Nanobody design against a Carboxydocella Uma2 family endonuclease

This site on the Uma2 family endonuclease from Carboxydocella mixes acidic, basic and aromatic side chains, many of them on loops. A binder has to cover the nonpolar surface without burying charged or hydrogen-bonding groups that lack a partner. Nothing here is measured: all structures and binding effects are computational predictions.

Target sequence: MDQQQEKLYTVQDYLDLDEGARVELIGGRFYAMVPAPSRQHQKIIGKLFLNLGNYLTKKGGPCEVYLSPFDVYLSEYDVVQPDLTVICDPAKLSKRGCEGAPDLIIEVVSPSNAAMDYVKKLHLYHQFKVKEYWIVNPQSRKLTRYLLNEDYQYGEPEVYTGGTITFSLFPDLAINLEELFDE

Starting nanobody: QVQLQESGGGLVQAGGSLRLSCAASGTIFRYSFMGWYRQAPGKERELVAGIFLLGRTKYADSVKGRFTISRDNAKNTVYLQMNSLKPEDTAVYYCAVPDAGISIEEVDGAYWGQGTQVTVSS

Predicted starting complex, target first:
Amino acid sequence: MDQQQEKLYTVQDYLDLDEGARVELIGGRFYAMVPAPSRQHQKIIGKLFLNLGNYLTKKGGPCEVYLSPFDVYLSEYDVVQPDLTVICDPAKLSKRGCEGAPDLIIEVVSPSNAAMDYVKKLHLYHQFKVKEYWIVNPQSRKLTRYLLNEDYQYGEPEVYTGGTITFSLFPDLAINLEELFDE
Amino acid sequence: QVQLQESGGGLVQAGGSLRLSCAASGTIFRYSFMGWYRQAPGKERELVAGIFLLGRTKYADSVKGRFTISRDNAKNTVYLQMNSLKPEDTAVYYCAVPDAGISIEEVDGAYWGQGTQVTVSS
């Protein structure tokens, strides 16, 4: 049976797109980014950014936090724009964004993109060994966290529906889930 | 699975040149960074030169202007052209891909080649 094999697009194809294109490149395929996020999505990201930003400013050191849109170049075939990205190795930062795996990625999902985050992006971030990956679901009020173990594999995820969570990357920084999800 | 194979080392007189090659197997070459490191007797390994996926390069101060790193994606190979070699460049040279989440200057958890000896005589 003769099937048209899908063309695999590269980072160069991504860089050649018209300014204003809103896509991610995953496994050599383009995925359109969903329309503008909901008010709740923005509120959650804003709270996380303020918490991390204030903490990093007070602490000092090399870690920086970024909001989407912000390019993360993981491979020749993979460019993503996570909702929130923390990078602690300054050598990975360039004028275009992050060249390499960030230390922490947080994605806030919606019903229309939950499979992307729970399937494609989980696989991607595991493949490129992102140390800490959070999937935040405002509708179920659930936070799922993947951490690399000492064998550089994601183990079983941690699932939180309430209470206080500390960042593995920053053990003295905590958030409260009730406050995070508070409308 | 990651495998790295270095070649091109040897003995050379001061002022000479050598070209090191590192062939990477599998999908390792598609990572965002690959580097050359060296370790002289009694010293810690140090980053010599690195190249990012999009071609941006980084060099140790001691080799700037003398060494050039490049990559050939079609051959999954990274090269280190070493010119104007000095006796202080004598070391075992390793290519490496730092694994996820580590600094390109820290070497724990990286995938390493076996190393190739470079000896520069005066």
């Amino acid at each position: 049976m003769d099937q048209q094999q899908e063309k695999l697009y590269t980072v160069q194809d991504y860089l050649d797109l018209d300014e204003g294109a809103r896509v991610e490149l995953i496994g050599g395929r383009f995925y359109a980014m969903v329309p503008a996020p909901s008010r709740q999505h923005q509120k959650i990201i804003g709270k996380l950014f303020l918490n991390l930003g204030n903490y990093l400013t007070k602490k000092g050191g090399p870690c920086e936090v970024y909001l989407s849109p912000f390019d993360v170049y993981l491979s020749e075939y993979d460019v993503v724009q996570p909702d929130l990205t923390v990078i602690c190795d300054p050598a990975k930062l360039s004028k275009r964004g992050c060249e390499g795996a960030p230390d922490l990625i947080i994605e806030v999902v919606s019903p229309s993109n939950a499979a992307m985050d729970y399937v494609k992006k989980l696989h991607l971030y595991h493949q490129f060994k992102v140390k800490e990956y959070w999937i935040v679901n405002p509708q179920s009020r659930k936070l799922t966290r993947y951490l690399l173990n000492e064998d550089y594999q994601y183990g079983e995820p941690e699932v939180y529906t309430g209470g206080t969570i500390t960042f593995s990357l920053f053990p003295d920084l905590a958030i409260n889930l009730e406050e995070l999800f508070d409308e | 699975q990651v495998q790295l194979q270095e070649s091109g080392g040897g003995l050379v007189q001061a002022g000479g040149s050598l070209r090191l090659s590192c062939a990477a197997s599998g999908t390792i070459f598609r990572y965002s960074f690959m580097g050359w490191y060296r370790q002289a007797p009694g010293k810690e390994r140090e980053l010599v030169a690195g190249i990012f996926l999009l071609g941006r390069t980084k060099y140790a101060d001691s080799v700037k202007g003398r060494f050039t790193i490049s990559r050939d994606n079609a051959k999954n190979t990274v090269y280190l052209q070493m010119n104007s070699l000095k006796p202080e460049d004598t070391a075992v040279y390793y290519c490496a891909v730092p694994d996820a989440g580590i600094s390109i200057e820290e070497v724990d958890g990286a995938y390493w080649g076996q190393g190739t000896q470079v000896t520069v005589s005066s």

Numbering is sequential along each chain and follows no antibody scheme. Each mutant is made from, and compared with, the best design so far, called the template.

The first mutant is D99N in CDR3. The starting design has no reliable pose, so the contacts of its D99 are unknown. Engineered into the template, D99N is predicted to tighten binding. Binder N99 packs on target Y152, and a neutral amide may suit that ring better than a carboxylate in this setting. The edit is carried forward.

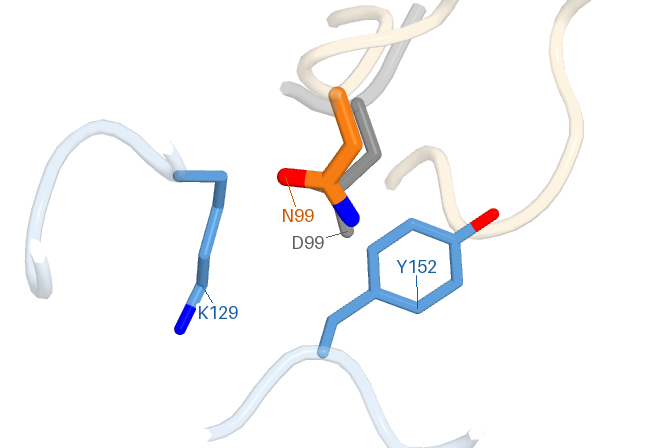
D99N with target K129 and Y152, showing the old side chain in gray, the new one in orange and target residues in blue. The close-ups each come from a single predicted structure, whose polar contacts are dashed; some don't hold up in repeat predictions, and the text doesn't count them.

Y31S replaces a CDR1 tyrosine that grazes target L74. For this mutant, we'd expect binding on par with the template's. Binder S31 makes no lasting contact, and binder F52 stops packing on target A91. The ring at 31 apparently contributes little here. The template is unchanged.

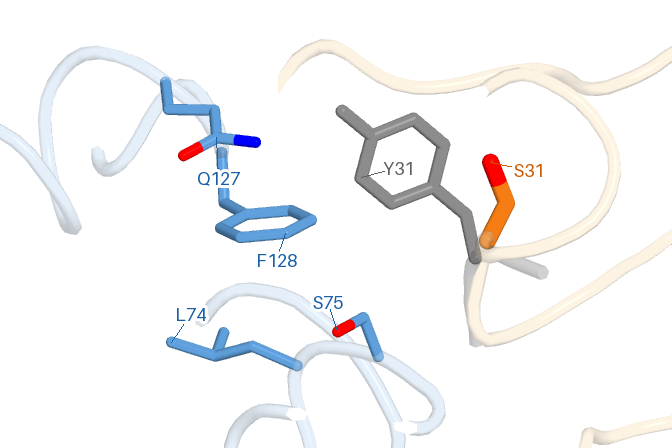
Y31S with target L74, S75, Q127 and F128.

N99L/I102V alters CDR3, where N99 packs on target Y152 and I102 brushes target D89 and K131. The binder ends up binding worse in the prediction, and the pair is dropped. It has no reliable pose, so contacts cannot show whether the lost amide or the shorter side chain at 102 matters more.

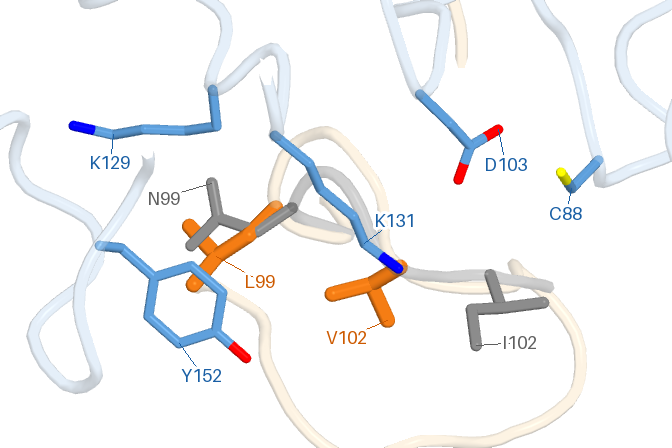
N99L/I102V laid onto the template's pose, with target K129, K131 and Y152.

S32Y/S103T enlarges two serines. In CDR1, S32 lightly touches target Y73, L74, E99 and G100, while in CDR3, S103 grazes target D89. For this pair, predicted binding is higher. Binder Y32 packs on target K92, E99 and G100, binder T103 on target D89, and binder L54 now on target E99. The tyrosine plausibly fills space that serine leaves open, though neither edit is tested alone. Both enter the template.

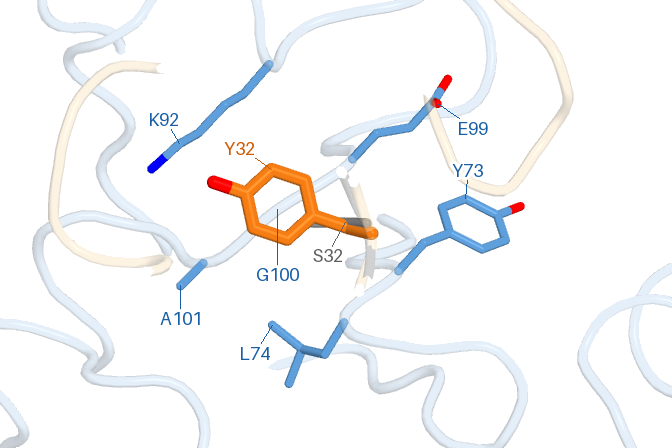
S32Y with target Y73, K92, E99 and G100.

I28T/Y31F/P98A/T103S spans CDR1 and CDR3. Binder Y31 now rests on target F128 and binder T103 on target D89, while binder I28 and P98 have no regular partner. The set is likely a large setback, by the prediction, and is discarded. No dependable pose remains to explain it, although losing the proline could loosen CDR3.

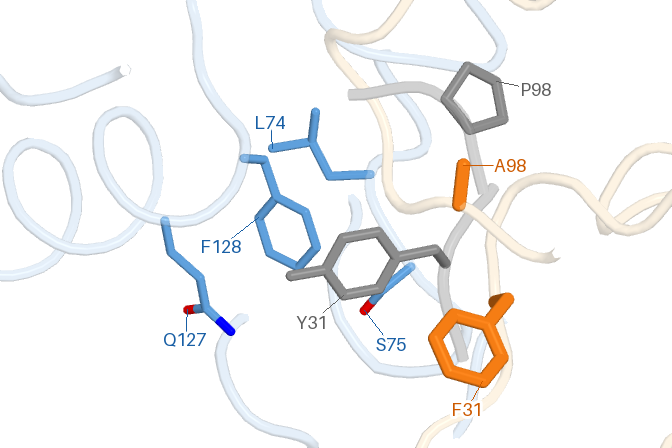
Y31F and P98A with target L74, S75, Q127 and F128.

F29S removes a CDR1 ring that has no lasting target contact. Engineered into the template, it loosens predicted binding and is not kept. Binder S29 only skims target S75 and E76. Elsewhere, binder R30 loses its backbone hydrogen bond with target E76, binder N99 its packing on target K129, and binder I104 its backbone hydrogen bond to target D89. In this template, the ring may help position the loops indirectly.

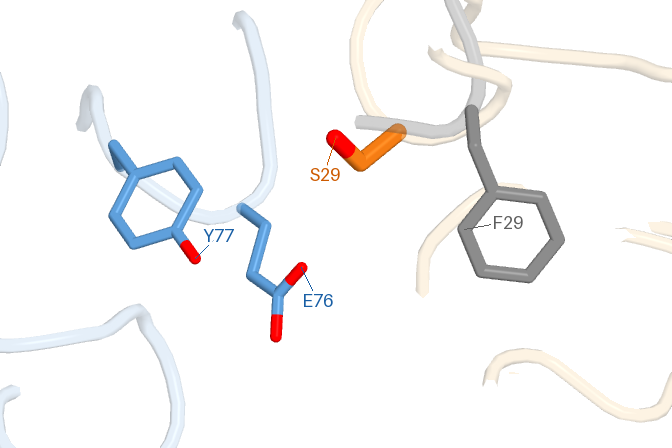
F29S with target E76 and Y77.

N99D/T103S/V107L/A110L restores two starting residues in CDR3 and adds two leucines. Binder N99 packs on target K129 and binder T103 on target D89; the other two make no steady contact. For this mutant, we'd expect stronger binding than the template's. Binder D99 stays against target K129, binder S103 barely reaches target D89, and neither leucine engages the target. Binder F29 packs on target E76 and takes over the backbone hydrogen bond from binder R30. Binder L53 trades target E76 for Y73, and binder Y31 leaves target F128.

An aspartate beside a lysine may help, but the earlier result for D99N suggests that the preference at 99 depends on its surroundings, and no edit is isolated. All four are carried forward.

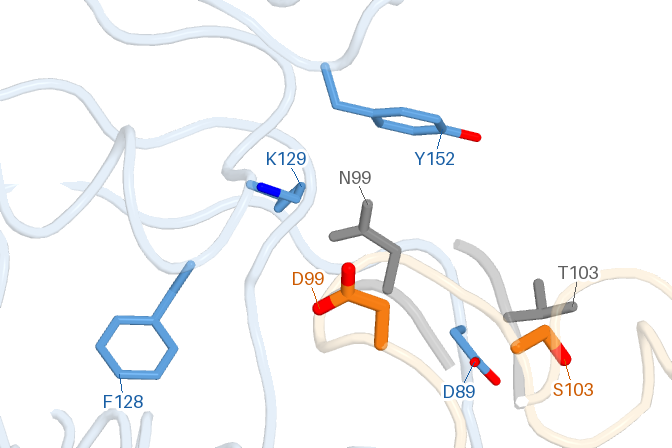
N99D and T103S with target D89, F128, K129 and Y152.

Y32W/L53F/L54F/A100Y adds aromatic bulk in all three CDRs. Binder Y32 lies on target K92, E99 and G100, and binder A100 on target F128. In CDR2, L53 packs on target Y73 and S75, L54 packs on target Y73, R96 and E99, and both backbones hydrogen-bond to that glutamate. The modelled binder ends up binding far worse, with no clear pose, and the template stands. These already packed positions may lack room for larger rings.

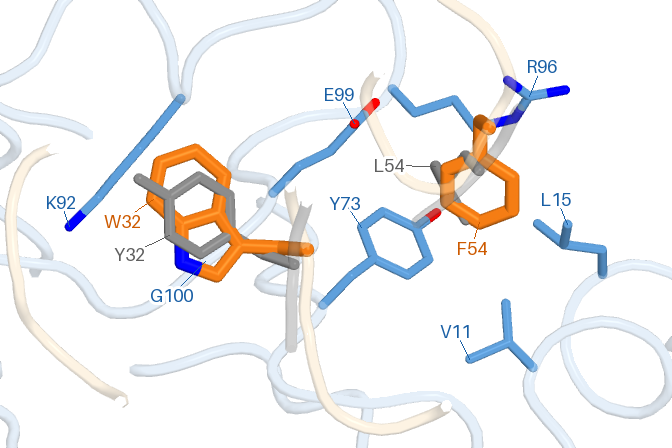
Y32W and L54F with target V11, Y73, K92, R96 and E99.

R56K swaps one positive side chain for another in CDR2. The arginine forms a salt bridge with target E99, hydrogen-bonds to the backbone of target A91 and packs on target S94. For R56K, computed binding is far lower, and the edit is rejected. The pose becomes uncertain, suggesting that charge alone is not enough. Arginine's longer side chain and flat guanidinium group can bridge partners that lysine's single amine probably cannot.

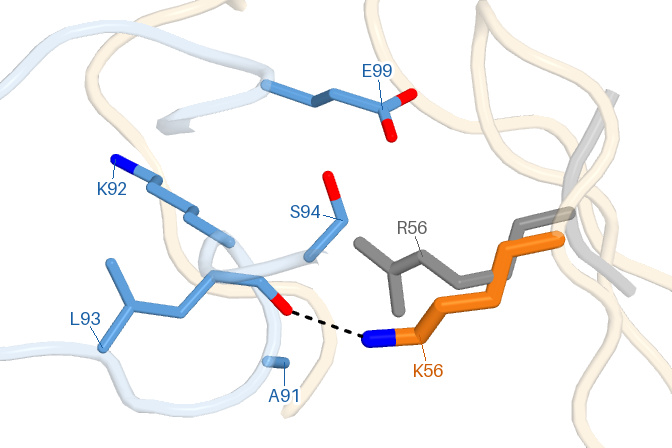
R56K with target A91, S94 and E99.

I28T/F29S/E105Y revisits CDR1 and adds a CDR3 edit. Binder F29 packs on target E76 and shares a backbone hydrogen bond with it, while binder I28 and E105 have no steady partner. The prediction makes this a likely improvement. Binder S29 keeps the hydrogen bond and packs on target E76 and Y77. Binder T28 stays free, and binder Y105 grazes target A91. Binder F52 gains packing on target E99, as does binder L53 on target E76.

F29S fares differently than before, perhaps because its backbone is already paired with the target, or because the accompanying edits offset its cost. All three join the template.

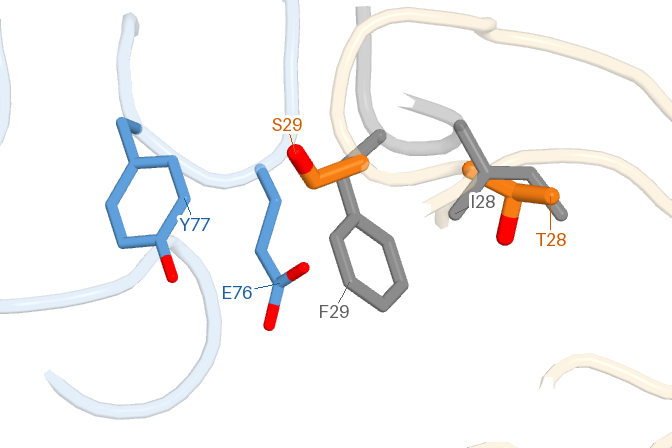
I28T and F29S with target E76 and Y77.

L53E/R56Y/A100R redistributes charge. Binder L53 packs on target Y73, S75 and E76, binder R56 bridges target A91 and E99, and binder A100 sits on target F128. Engineered into the template, these edits are predicted to loosen binding greatly, and none is kept. With no reliable pose, the cause is unresolved, but losing the arginine and placing a glutamate near target E76 and E99 could both hurt.

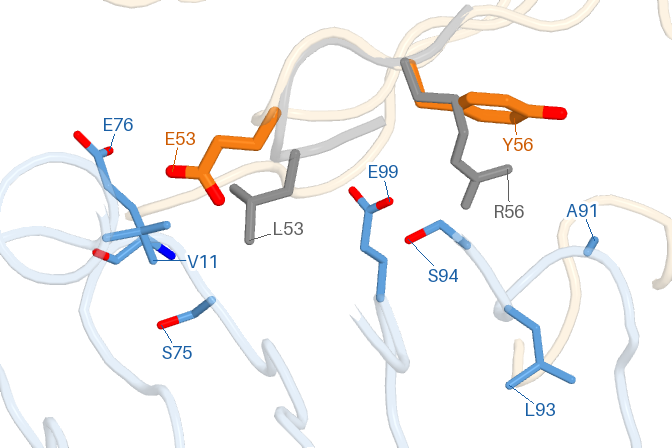
L53E and R56Y laid onto the template's pose, with target S75, E76, A91 and E99.

R30D/L53I/R56Q changes the same two CDR2 residues, along with R30 in CDR1, which lies near the like charge of target K129. For this mutant, we'd expect far weaker binding than the template's, so it is set aside. No clear pose emerges. Any relief of repulsion at 30 seems outweighed, plausibly because glutamine at 56 cannot form the salt bridge.

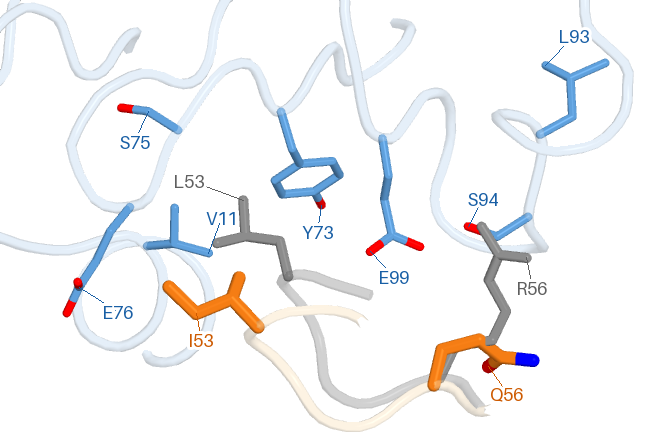
L53I and R56Q laid onto the template's pose, with target Y73, E76, S94 and E99.

Y32W/L54V/R56K alters binder residues that all touch target E99, the first two by packing and the last by its salt bridge. The binder ends up binding far worse in the model, without a dependable pose, and the template stays. R56K alone could account for this, so little can be concluded about the other edits.

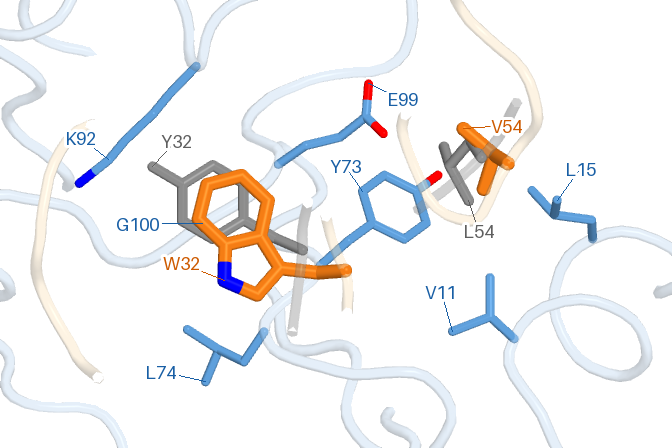
Y32W and L54V laid onto the template's pose, with target Y73, K92, E99 and G100.

Y32P/F52H replaces the CDR1 ring that covers target K92, E99 and G100 and the CDR2 ring that covers target A91 and E99. For this pair, predicted binding is far lower, and both edits are dropped. The pose is again uncertain. Proline removes the aromatic surface and constrains the backbone, while histidine is smaller and more polar than phenylalanine; either could disrupt the packing.

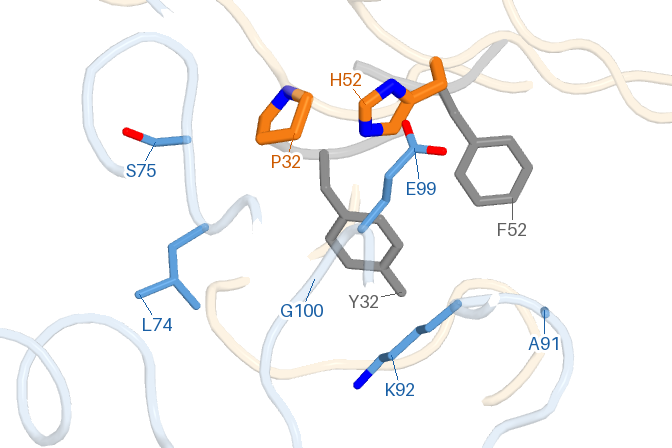
Y32P/F52H laid onto the template's pose, with target A91, K92, E99 and G100.

P98V/G109K changes two CDR3 residues with no lasting target contact. It is likely an improvement in predicted binding. Binder K109 hydrogen-bonds to target Y152, while binder V98 makes no steady contact. Binder A100 gains a backbone hydrogen bond to target K92 and packing on target G100, and binder L54 reaches target V11. Binder S103 loses a hydrogen bond to target D89. The lysine's reach and a resettled loop may both contribute. Both edits are kept.

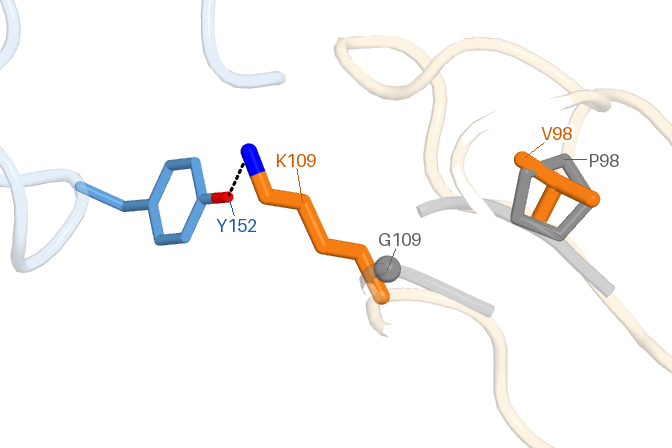
P98V/G109K with target Y152.

R56W/I104Y replaces the binder's bridging arginine and a CDR3 isoleucine that packs on target A91. Engineered into the template, the pair sharply loosens predicted binding and is not adopted. There is no reliable pose to inspect. Tryptophan cannot form a salt bridge with target E99, and tyrosine at 104 may add crowding.

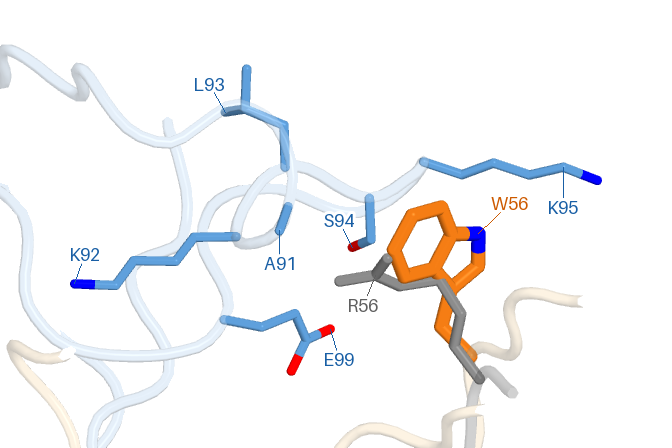
R56W with target A91, K92, S94 and E99.

The best design is the P98V/G109K mutant, which differs from the start by I28T/F29S/S32Y/P98V/E105Y/V107L/G109K/A110L. It is predicted to bind far better than the starting nanobody, and its interface is modelled with confidence.

Final sequence: QVQLQESGGGLVQAGGSLRLSCAASGTTSRYYFMGWYRQAPGKERELVAGIFLLGRTKYADSVKGRFTISRDNAKNTVYLQMNSLKPEDTAVYYCAVVDAGISIYELDKLYWGQGTQVTVSS

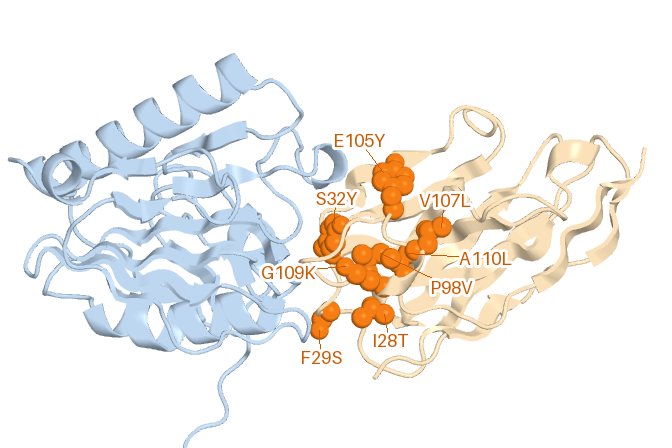
The final complex, with the target in pale blue, the binder in pale orange and side chains that differ from the start as orange spheres.

The predictions favor a binder that surrounds target E99. The clearest requirement is arginine at binder 56, linking that glutamate to the backbone of target A91. Around it, the favored binder has aromatic Y32 and F52, plus leucines at 53 and 54 against target Y73. Serine at binder 29 can pair its backbone with target E76, though its value depends on context.

In CDR3, the favored design keeps small A100 and G101, whose backbones hydrogen-bond to target K92, A101 and F128. Nonpolar binder I102 and I104 pack on target Y152 and A91, respectively. Binder D99 forms a salt bridge with target K129, though asparagine also serves in earlier templates, and binder K109 hydrogen-bonds to target Y152.

The predictions argue most directly against replacing binder R56, even with lysine. On the weaker evidence of combined edits, they also disfavor larger rings at binder 32, 53, 54, 100 and 104, charges at 53 and 100, and proline at 32 together with histidine at 52.